# Reading a Nanobody's Interface with a Campylobacter Toxin

Our target was a RelE/ParE family toxin from a type II toxin-antitoxin system of Campylobacter sp., or possibly one domain of that protein. The site of interest lay mostly near its N-terminus, across a strand, a short loop and neighbouring helical surface.

The target sequence: MKVEFTDTATKKFLKLDNNIKKRIVQWRSKIEALDNPRDVGKPLTANLAGLWRYRVDFYRLICSIENDKCLVLCVDICKRDVAYSKENAKQILKTLQDYKEKENDL

Our starting binder, a nanobody of 118 residues: EVQLQESGGGLVQAGGSLRLSCAASGSIVSSYDMGWYRQAPGKQREVVAVILRSGSTLYVDSVKGRFTISRDNAKNTVYLQMNSLKPEDTAVYYCNVPLGYPPYPPEWGKGTLVTVSS

Backbone model:
Amino acid sequence: MKVEFTDTATKKFLKLDNNIKKRIVQWRSKIEALDNPRDVGKPLTANLAGLWRYRVDFYRLICSIENDKCLVLCVDICKRDVAYSKENAKQILKTLQDYKEKENDL
Amino acid sequence: EVQLQESGGGLVQAGGSLRLSCAASGSIVSSYDMGWYRQAPGKQREVVAVILRSGSTLYVDSVKGRFTISRDNAKNTVYLQMNSLKPEDTAVYYCNVPLGYPPYPPEWGKGTLVTVSS
């Protein structure tokens, strides 16, 4: 499956330390090599139920896995200690909604 | 693997303009986010501008309103139009794919030197 990043996730990625950027690129290669991207990471619950998360160092990659499109969408990149806050969850869901609206226009 | 070749640098007076070009192999320019970076002597390489797959653009504050990133998918080329140049813009400029091109990490070209004299 292919990995893509939302504009929000890309903006956060660009601000990361170079070592973390390299590890995220390695993570992308690992996920694209899997038959099932759910073989690693864990499901999210509560307000983010249906989404998946992966770990890179102290960061969490919040993803939507869309089997019908052969796509793993990284919606957000955030630190472990803030990843699941109510405020961050609202932003993640808004980012995903905005991405899906733009995809329908393409 | 990704092949990147920067050009268009040179010596220019403060207030002048330059247009940098980055030729990329294959269909990289249309398929990925693309970025311009710069490295001044004794400093770390830093992002200057990014053009996303969506067409949205991002700039560091020090260049907003002066620099414009663009791309031409037919030529597989990314541009950086640099206006109102300042001595602080003096650096070697590089293009790259910020999120990489699997399985390889992003590779840096030789860059193109921009020197802005006061």

Residue numbers run sequentially along each chain, without an antibody numbering scheme. Every structure and outcome here came from computation, and none was checked at the bench. A script chose the substitutions, applying each set to the best design so far, which we'll call the incumbent. We began with a nanobody that could not be placed on the toxin with confidence.

## Trial 1: V50I and S56G

Our first pair, V50I and S56G, was flagged for a possible loss of predicted affinity. Both sat in the binder's CDR2, where one added a methylene group and the other removed a hydroxyl. Neither version had a reliable placement, so we had no contacts to explain the result.

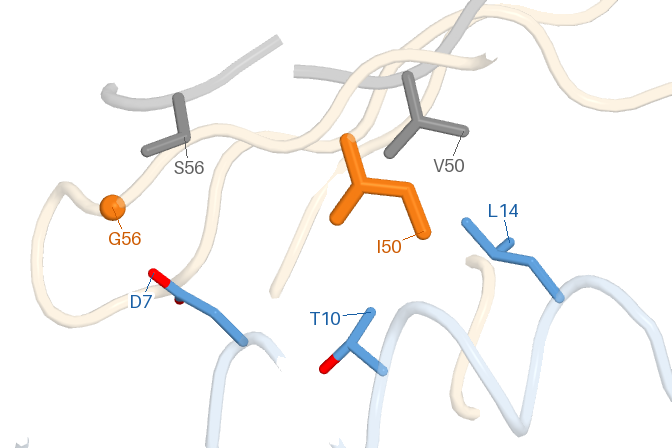
V50I and S56G beside target Asp7, Thr10 and Leu14, with old side chains in gray, new ones in orange and target residues in blue. These views use one predicted model apiece and draw its polar contacts as dashes; only those that persist from model to model count as bonds in the text.

## Trial 2: L52F and S54V

As far as binding the target went, L52F with S54V was predicted to be detrimental. An aromatic ring and a branched aliphatic group made CDR2 more hydrophobic, but the binding mode stayed uncertain.

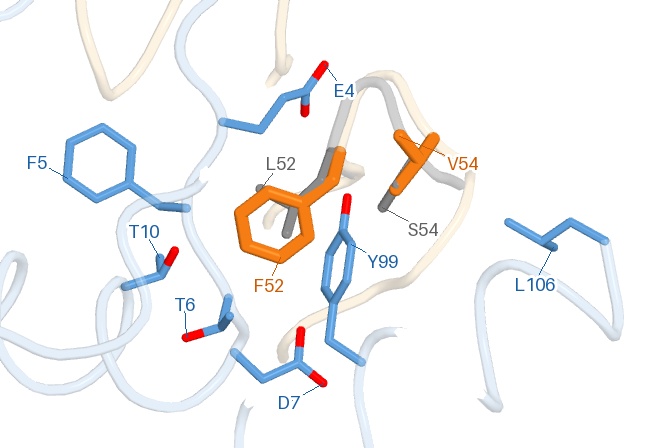
L52F and S54V near target Glu4, Phe5, Asp7 and Thr10, with the old binder laid onto the new pose.

## Trial 3: V50I and S56Y

Bearing V50I and S56Y, the binder was expected to bind less strongly, and it still had no dependable orientation. Neither glycine nor tyrosine at binder position 56 had helped, though both had come with Ile50, so we could not apportion blame.

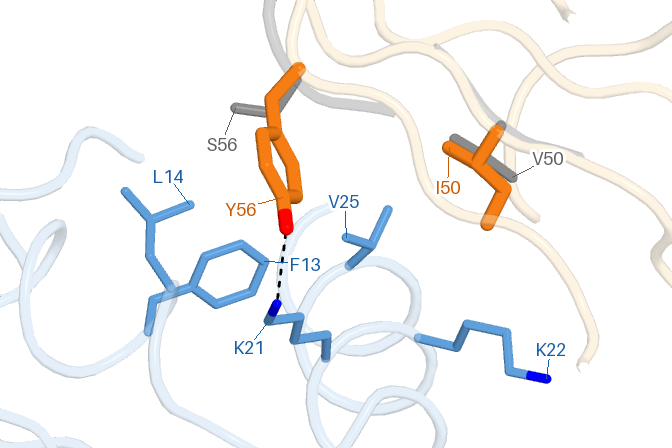
S56Y and V50I with target Phe13, Leu14, Lys21, Lys22 and Val25, the old binder overlaid on the new pose.

## Trial 4: L99F

L99F, in CDR3, drew a flag for lower predicted affinity. Phenylalanine offered a broader, flatter hydrophobic surface than leucine, but in this background that did not settle the binder onto the target.

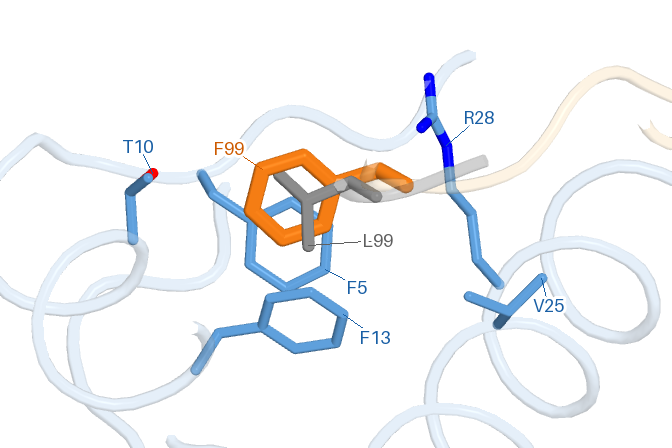
L99F alongside target Phe5, Thr10, Phe13, Val25 and Arg28.

## Trial 5: Y32W and P105A

Y32W together with P105A was unfavorable for modelled binding. The first enlarged an aromatic in CDR1, and the second freed a stretch of CDR3 backbone. With the placement still unresolved, the cause remained unclear.

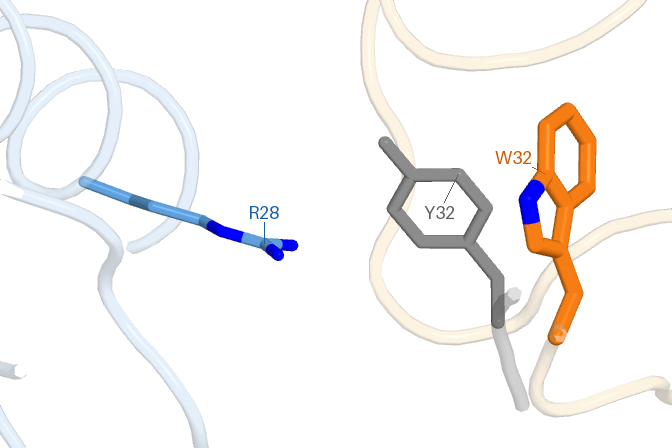
Y32W near target Arg28.

## Trial 6: S54H and L99G

With S54H and L99G, the binder was predicted to hold the target more weakly. CDR2 gained an imidazole while CDR3 lost a hydrophobic side chain, and again no trustworthy complex emerged.

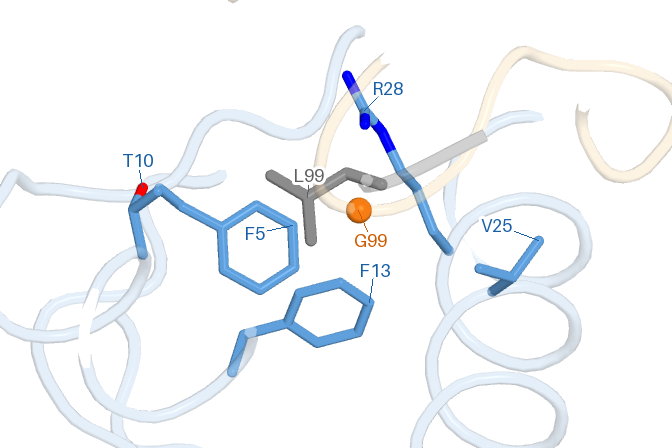
L99G with target Phe5, Thr10, Phe13, Val25 and Arg28.

## Trial 7: P98A and P103A

For P98A and P103A, the flag was a possible drop in computed affinity. Removing these prolines may have loosened CDR3, but we had no credible interface against which to check that idea. The starting design remained the incumbent.

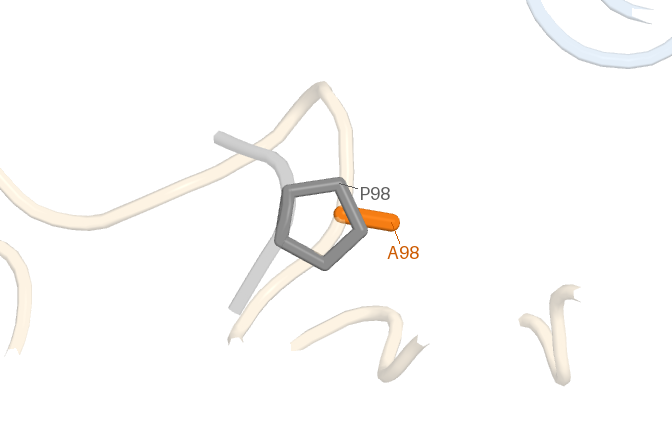
P98A, with the old binder laid onto the new pose and no target residue close enough to draw.

## Trial 8: L52K

As far as predicted binding went, L52K was beneficial, and it became the incumbent. Where CDR2's Leu52 had no definable partners, Lys52 sat in a confidently modelled complex. It hydrogen-bonded to the backbone of target Phe5 and to target Thr10, and rested against target Asp7.

Why might lysine have suited this spot? It carries a hydrogen-bond donor on a long, flexible arm, and this patch offered oxygen acceptors near an acidic residue. Neither leucine nor the phenylalanine of trial 2 could have donated those side-chain bonds.

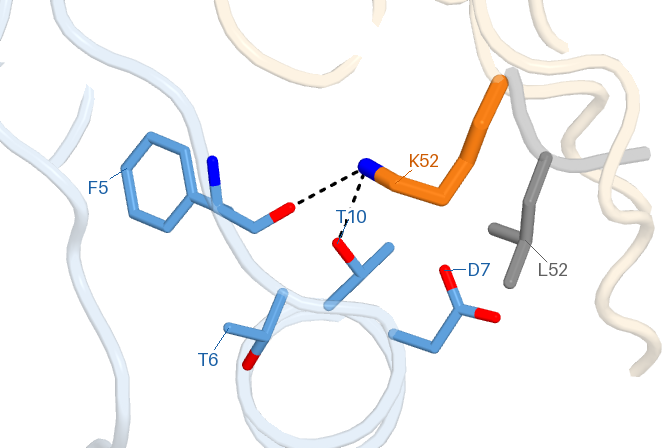
L52K among target Phe5, Thr6, Asp7 and Thr10.

## Trial 9: S56G and L99M

Carrying S56G and L99M, the binder was expected to bind less tightly. Glycine gave up the hydrogen bond from binder Ser56 to target Asp7. Met99 kept leucine's packing against target Phe5 and Phe13, but lost its backbone hydrogen bond to target Arg28.

The binder also shifted. Its Val50 left target Leu14, and its Leu58 took over from Lys52 in packing against target Asp7. Binder Arg53 gained a hydrogen bond to the backbone of target Val3, but came near the like-charged target Arg28. The lost bonds and that repulsion plausibly outweighed the gains.

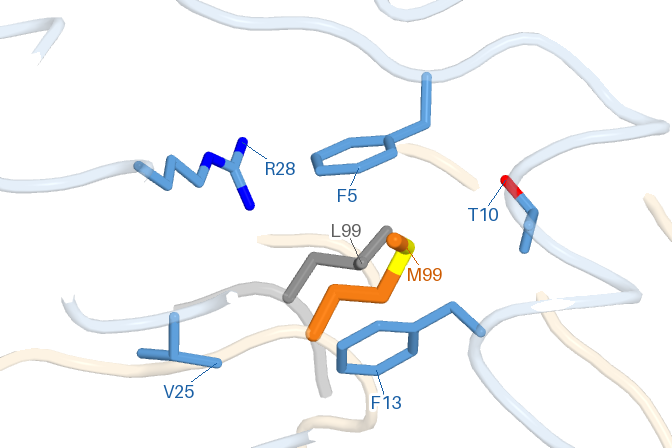
L99M with target Phe5, Thr10, Phe13, Val25 and Arg28.

## Trial 10: R53F and G100F

R53F with G100F was flagged for a large loss of predicted affinity. In CDR2, Arg53 had formed a salt bridge with target Glu4, which phenylalanine could not supply. In CDR3, Gly100 had only grazed target Val25 and Arg28, perhaps leaving no room for a ring. Either change could have been why the complex became uncertain.

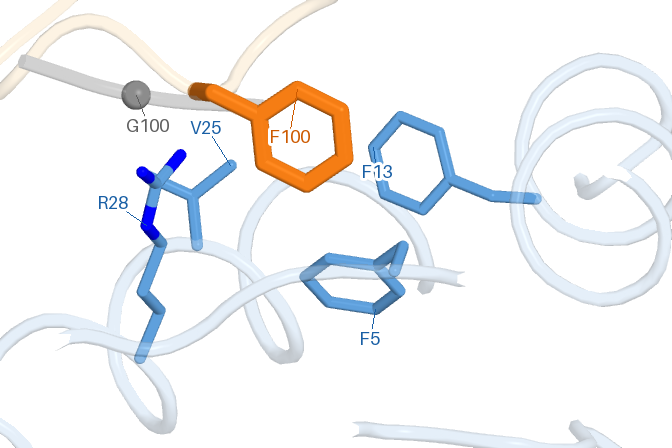
G100F near target Phe5, Phe13, Val25 and Arg28.

## Trial 11: L99Y and G100D

For modelled binding, L99Y with G100D was strongly detrimental, and the defined binding mode vanished. Binder Leu99 had lain against target Phe5 and Phe13, a hydrophobic setting that might resist a hydroxyl. Aspartate next door might have seemed a partner for target Arg28, but it also added bulk where the binder had only glycine.

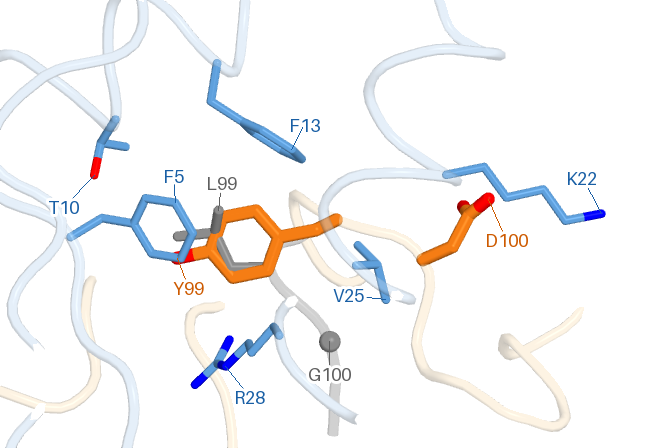
L99Y and G100D with target Phe5, Phe13, Val25 and Arg28.

## Trial 12: P98V and P102A

Bearing P98V and P102A in CDR3, the binder was predicted to bind less strongly. Pro98 had brushed target Phe13 and Val25, and valine now packed against Phe13. Pro102 had skimmed target Ser29 and Glu32, whereas alanine made no lasting contact. Binder Lys52 even exchanged its packing on target Asp7 for a salt bridge. These contacts did not explain the decline, though the prolines may have helped shape the loop.

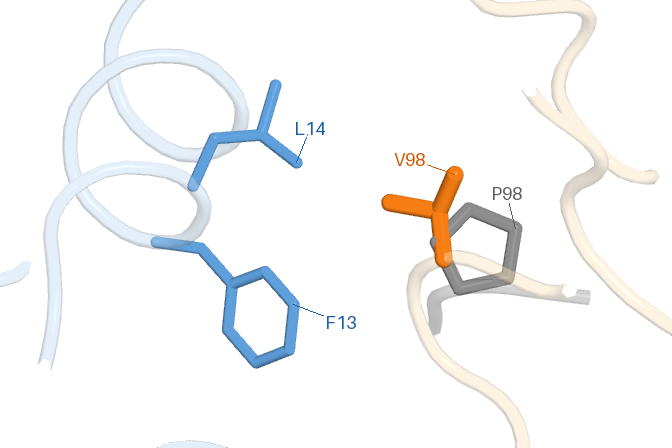
P98V beside target Phe13 and Leu14.

## Trial 13: L58R

L58R raised a flag for a steep fall in computed affinity. Leu58, in CDR2, had nestled against target Thr10, Lys11 and Leu14, and with arginine the binder could no longer be placed reliably. A longer, positively charged side chain probably fitted poorly against that nonpolar surface, especially beside a target lysine.

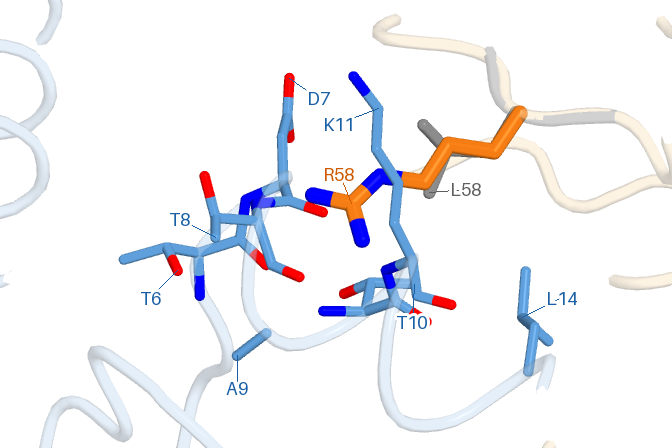
L58R near target Asp7, Thr10, Lys11 and Leu14, with the variant laid onto the earlier design's pose.

## Trial 14: L58I and L99F

L58I with L99F was favorable for predicted binding, and both passed into the incumbent. Binder Ile58 stayed against target Thr10 and Lys11 but let go of Leu14. Binder Phe99 kept the packing on target Phe5 and Phe13 and extended it to Thr10 and Arg28, although the backbone hydrogen bond to Arg28 was no longer seen.

The ring may have filled this hydrophobic patch better, but we could not separate its effect from isoleucine's. And remember that L99F alone had lowered predicted binding in trial 4. Any benefit presumably depended on its context, which now included Lys52 and Ile58.

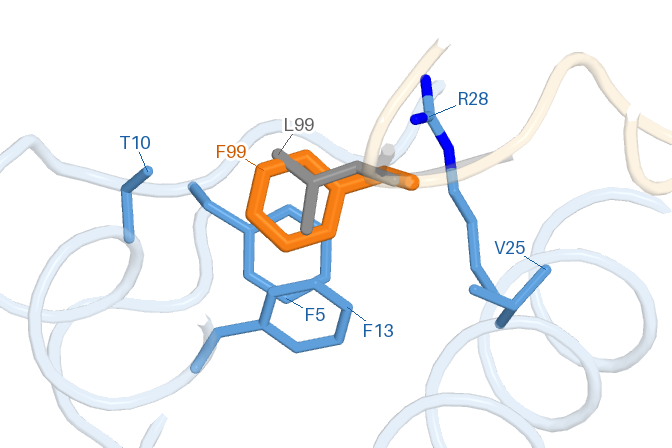
L99F among target Phe5, Thr10, Phe13, Val25 and Arg28.

## Trial 15: G100I

With G100I, the binder was expected to bind far more weakly, and its placement became unreliable. Gly100 had made only glancing contact with target Val25 and Arg28. This time it changed alone, which supported our suspicion from trials 10 and 11: the position probably needed glycine's small size or its backbone freedom.

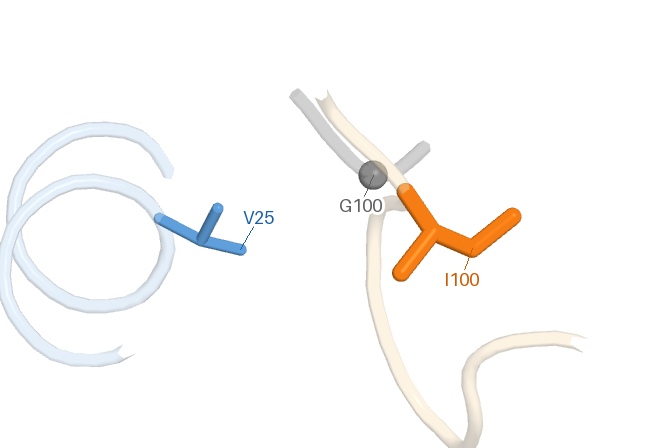
G100I next to target Val25.

## Trial 16: I58L and F99Y

The flag on I58L with F99Y was a major loss of predicted affinity. Binder Ile58 had packed against target Thr10 and Lys11, and Phe99 against target Phe5, Thr10, Phe13 and Arg28. Now no convincing complex remained.

Notice that this variant was simply the trial 8 design with tyrosine at binder position 99. Leu58 had supported a well-defined complex there, so the evidence pointed to tyrosine, whose hydroxyl was probably hard to bury.

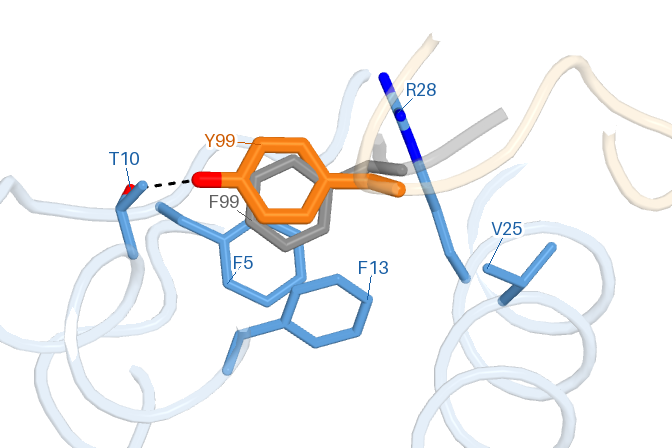
F99Y with target Phe5, Thr10, Phe13, Val25 and Arg28.

## Trial 17: V29I and P103N

As far as computed binding went, V29I with P103N was beneficial, and the incumbent took on both. Position 29, in CDR1, had no steady contact before or after. In CDR3, Pro103 had just brushed target Ser29, and asparagine had no regular partner.

The new contacts appeared next door, where binder Tyr104 hydrogen-bonded to target Asn18 and packed against Asn18 and Lys21. Replacing proline may have let the loop present that ring better, though neither substitution was tested alone.

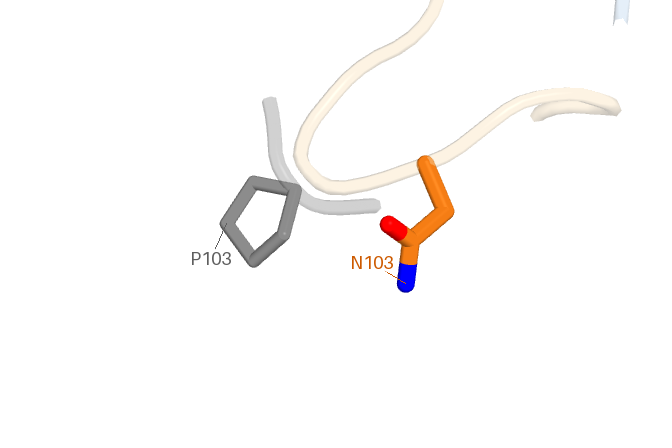
P103N, with the old binder overlaid on the new pose and no target residue near enough to show.

## Trial 18: S56Q and I58V

Bearing S56Q and I58V, the binder was predicted to bind much less strongly, and confidence in its placement collapsed. Binder Ser56 had hydrogen-bonded to target Asp7 and Lys102, while Ile58 had covered target Thr10 and Lys11. Glutamine may have been too long for the first job, or valine too short for the second.

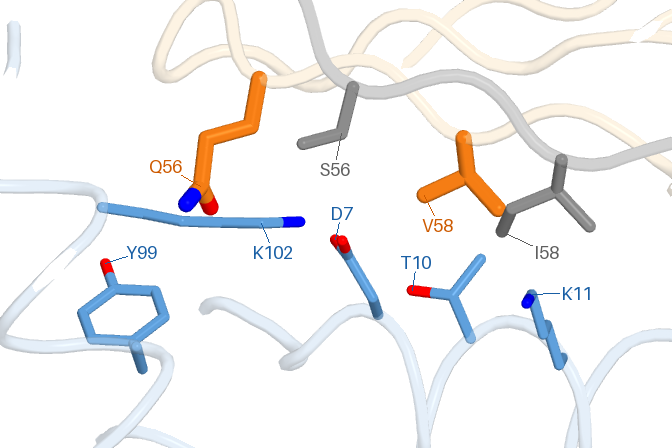
I58V and S56Q near target Asp7, Thr10, Lys11, Tyr99 and Lys102.

## Trial 19: Y104Q

Y104Q was flagged for a possible loss of modelled affinity. Binder Tyr104 had hydrogen-bonded to target Asn18 and lain across Asn18, Lys21, Lys22 and Val25. Glutamine kept none of this, and added packing between binder Phe99 and target Arg28 did not compensate. Polarity alone was apparently insufficient without the ring's reach and surface.

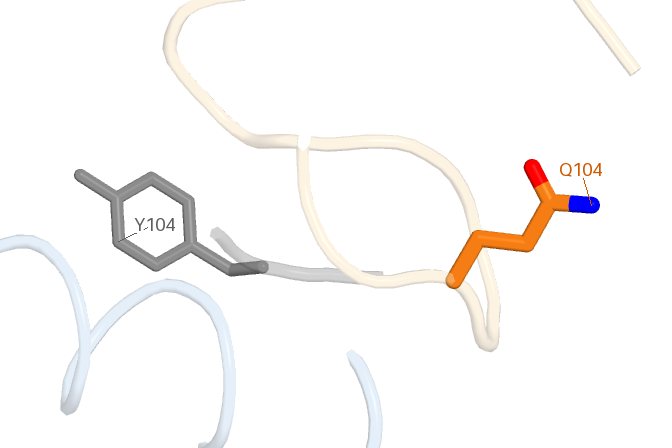
Y104Q, with the old binder laid onto the new pose and no target residue within drawing range.

## What this target wanted from a binder

The best design overall came from trial 17 and carried V29I, L52K, L58I, L99F and P103N. It had a confidently modelled interface and far better predicted binding than the start.

Its sequence: EVQLQESGGGLVQAGGSLRLSCAASGSIISSYDMGWYRQAPGKQREVVAVIKRSGSTIYVDSVKGRFTISRDNAKNTVYLQMNSLKPEDTAVYYCNVPFGYPNYPPEWGKGTLVTVSS

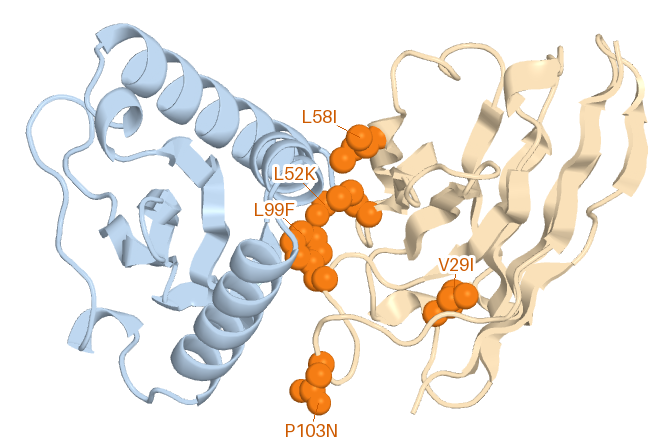
The final complex, with the target in pale blue, the binder in pale orange and side chains that differ from the start as orange spheres.

In the binder's CDR2, the predictions favored lysine at 52, hydrogen-bonding to target Thr10 and the Phe5 backbone. Around it they favored keeping Arg53 opposite target Glu4, and the small, polar Ser56 bonded to target Asp7 and Lys102, although those two were changed only in pairs. Binder position 58 suited isoleucine or leucine against target Thr10 and Lys11, while binder Val50 and framework Val47 covered target Leu14.

In CDR3, the predictions favored a hydrophobic residue at 99. In the best design this was phenylalanine, lying against target Phe5, Thr10 and Phe13, with its backbone hydrogen-bonded to Arg28. They also favored glycine at 100 and tyrosine at 104, the latter spanning the target helix from Asn18 to Val25.

What should we avoid? On the binder, the predictions argued against arginine at 58, tyrosine at 99, a larger residue at 100 and trading away the ring at 104. They favored hydrogen-bonding groups at the target's polar edge and close-fitting nonpolar ones over its hydrophobic face.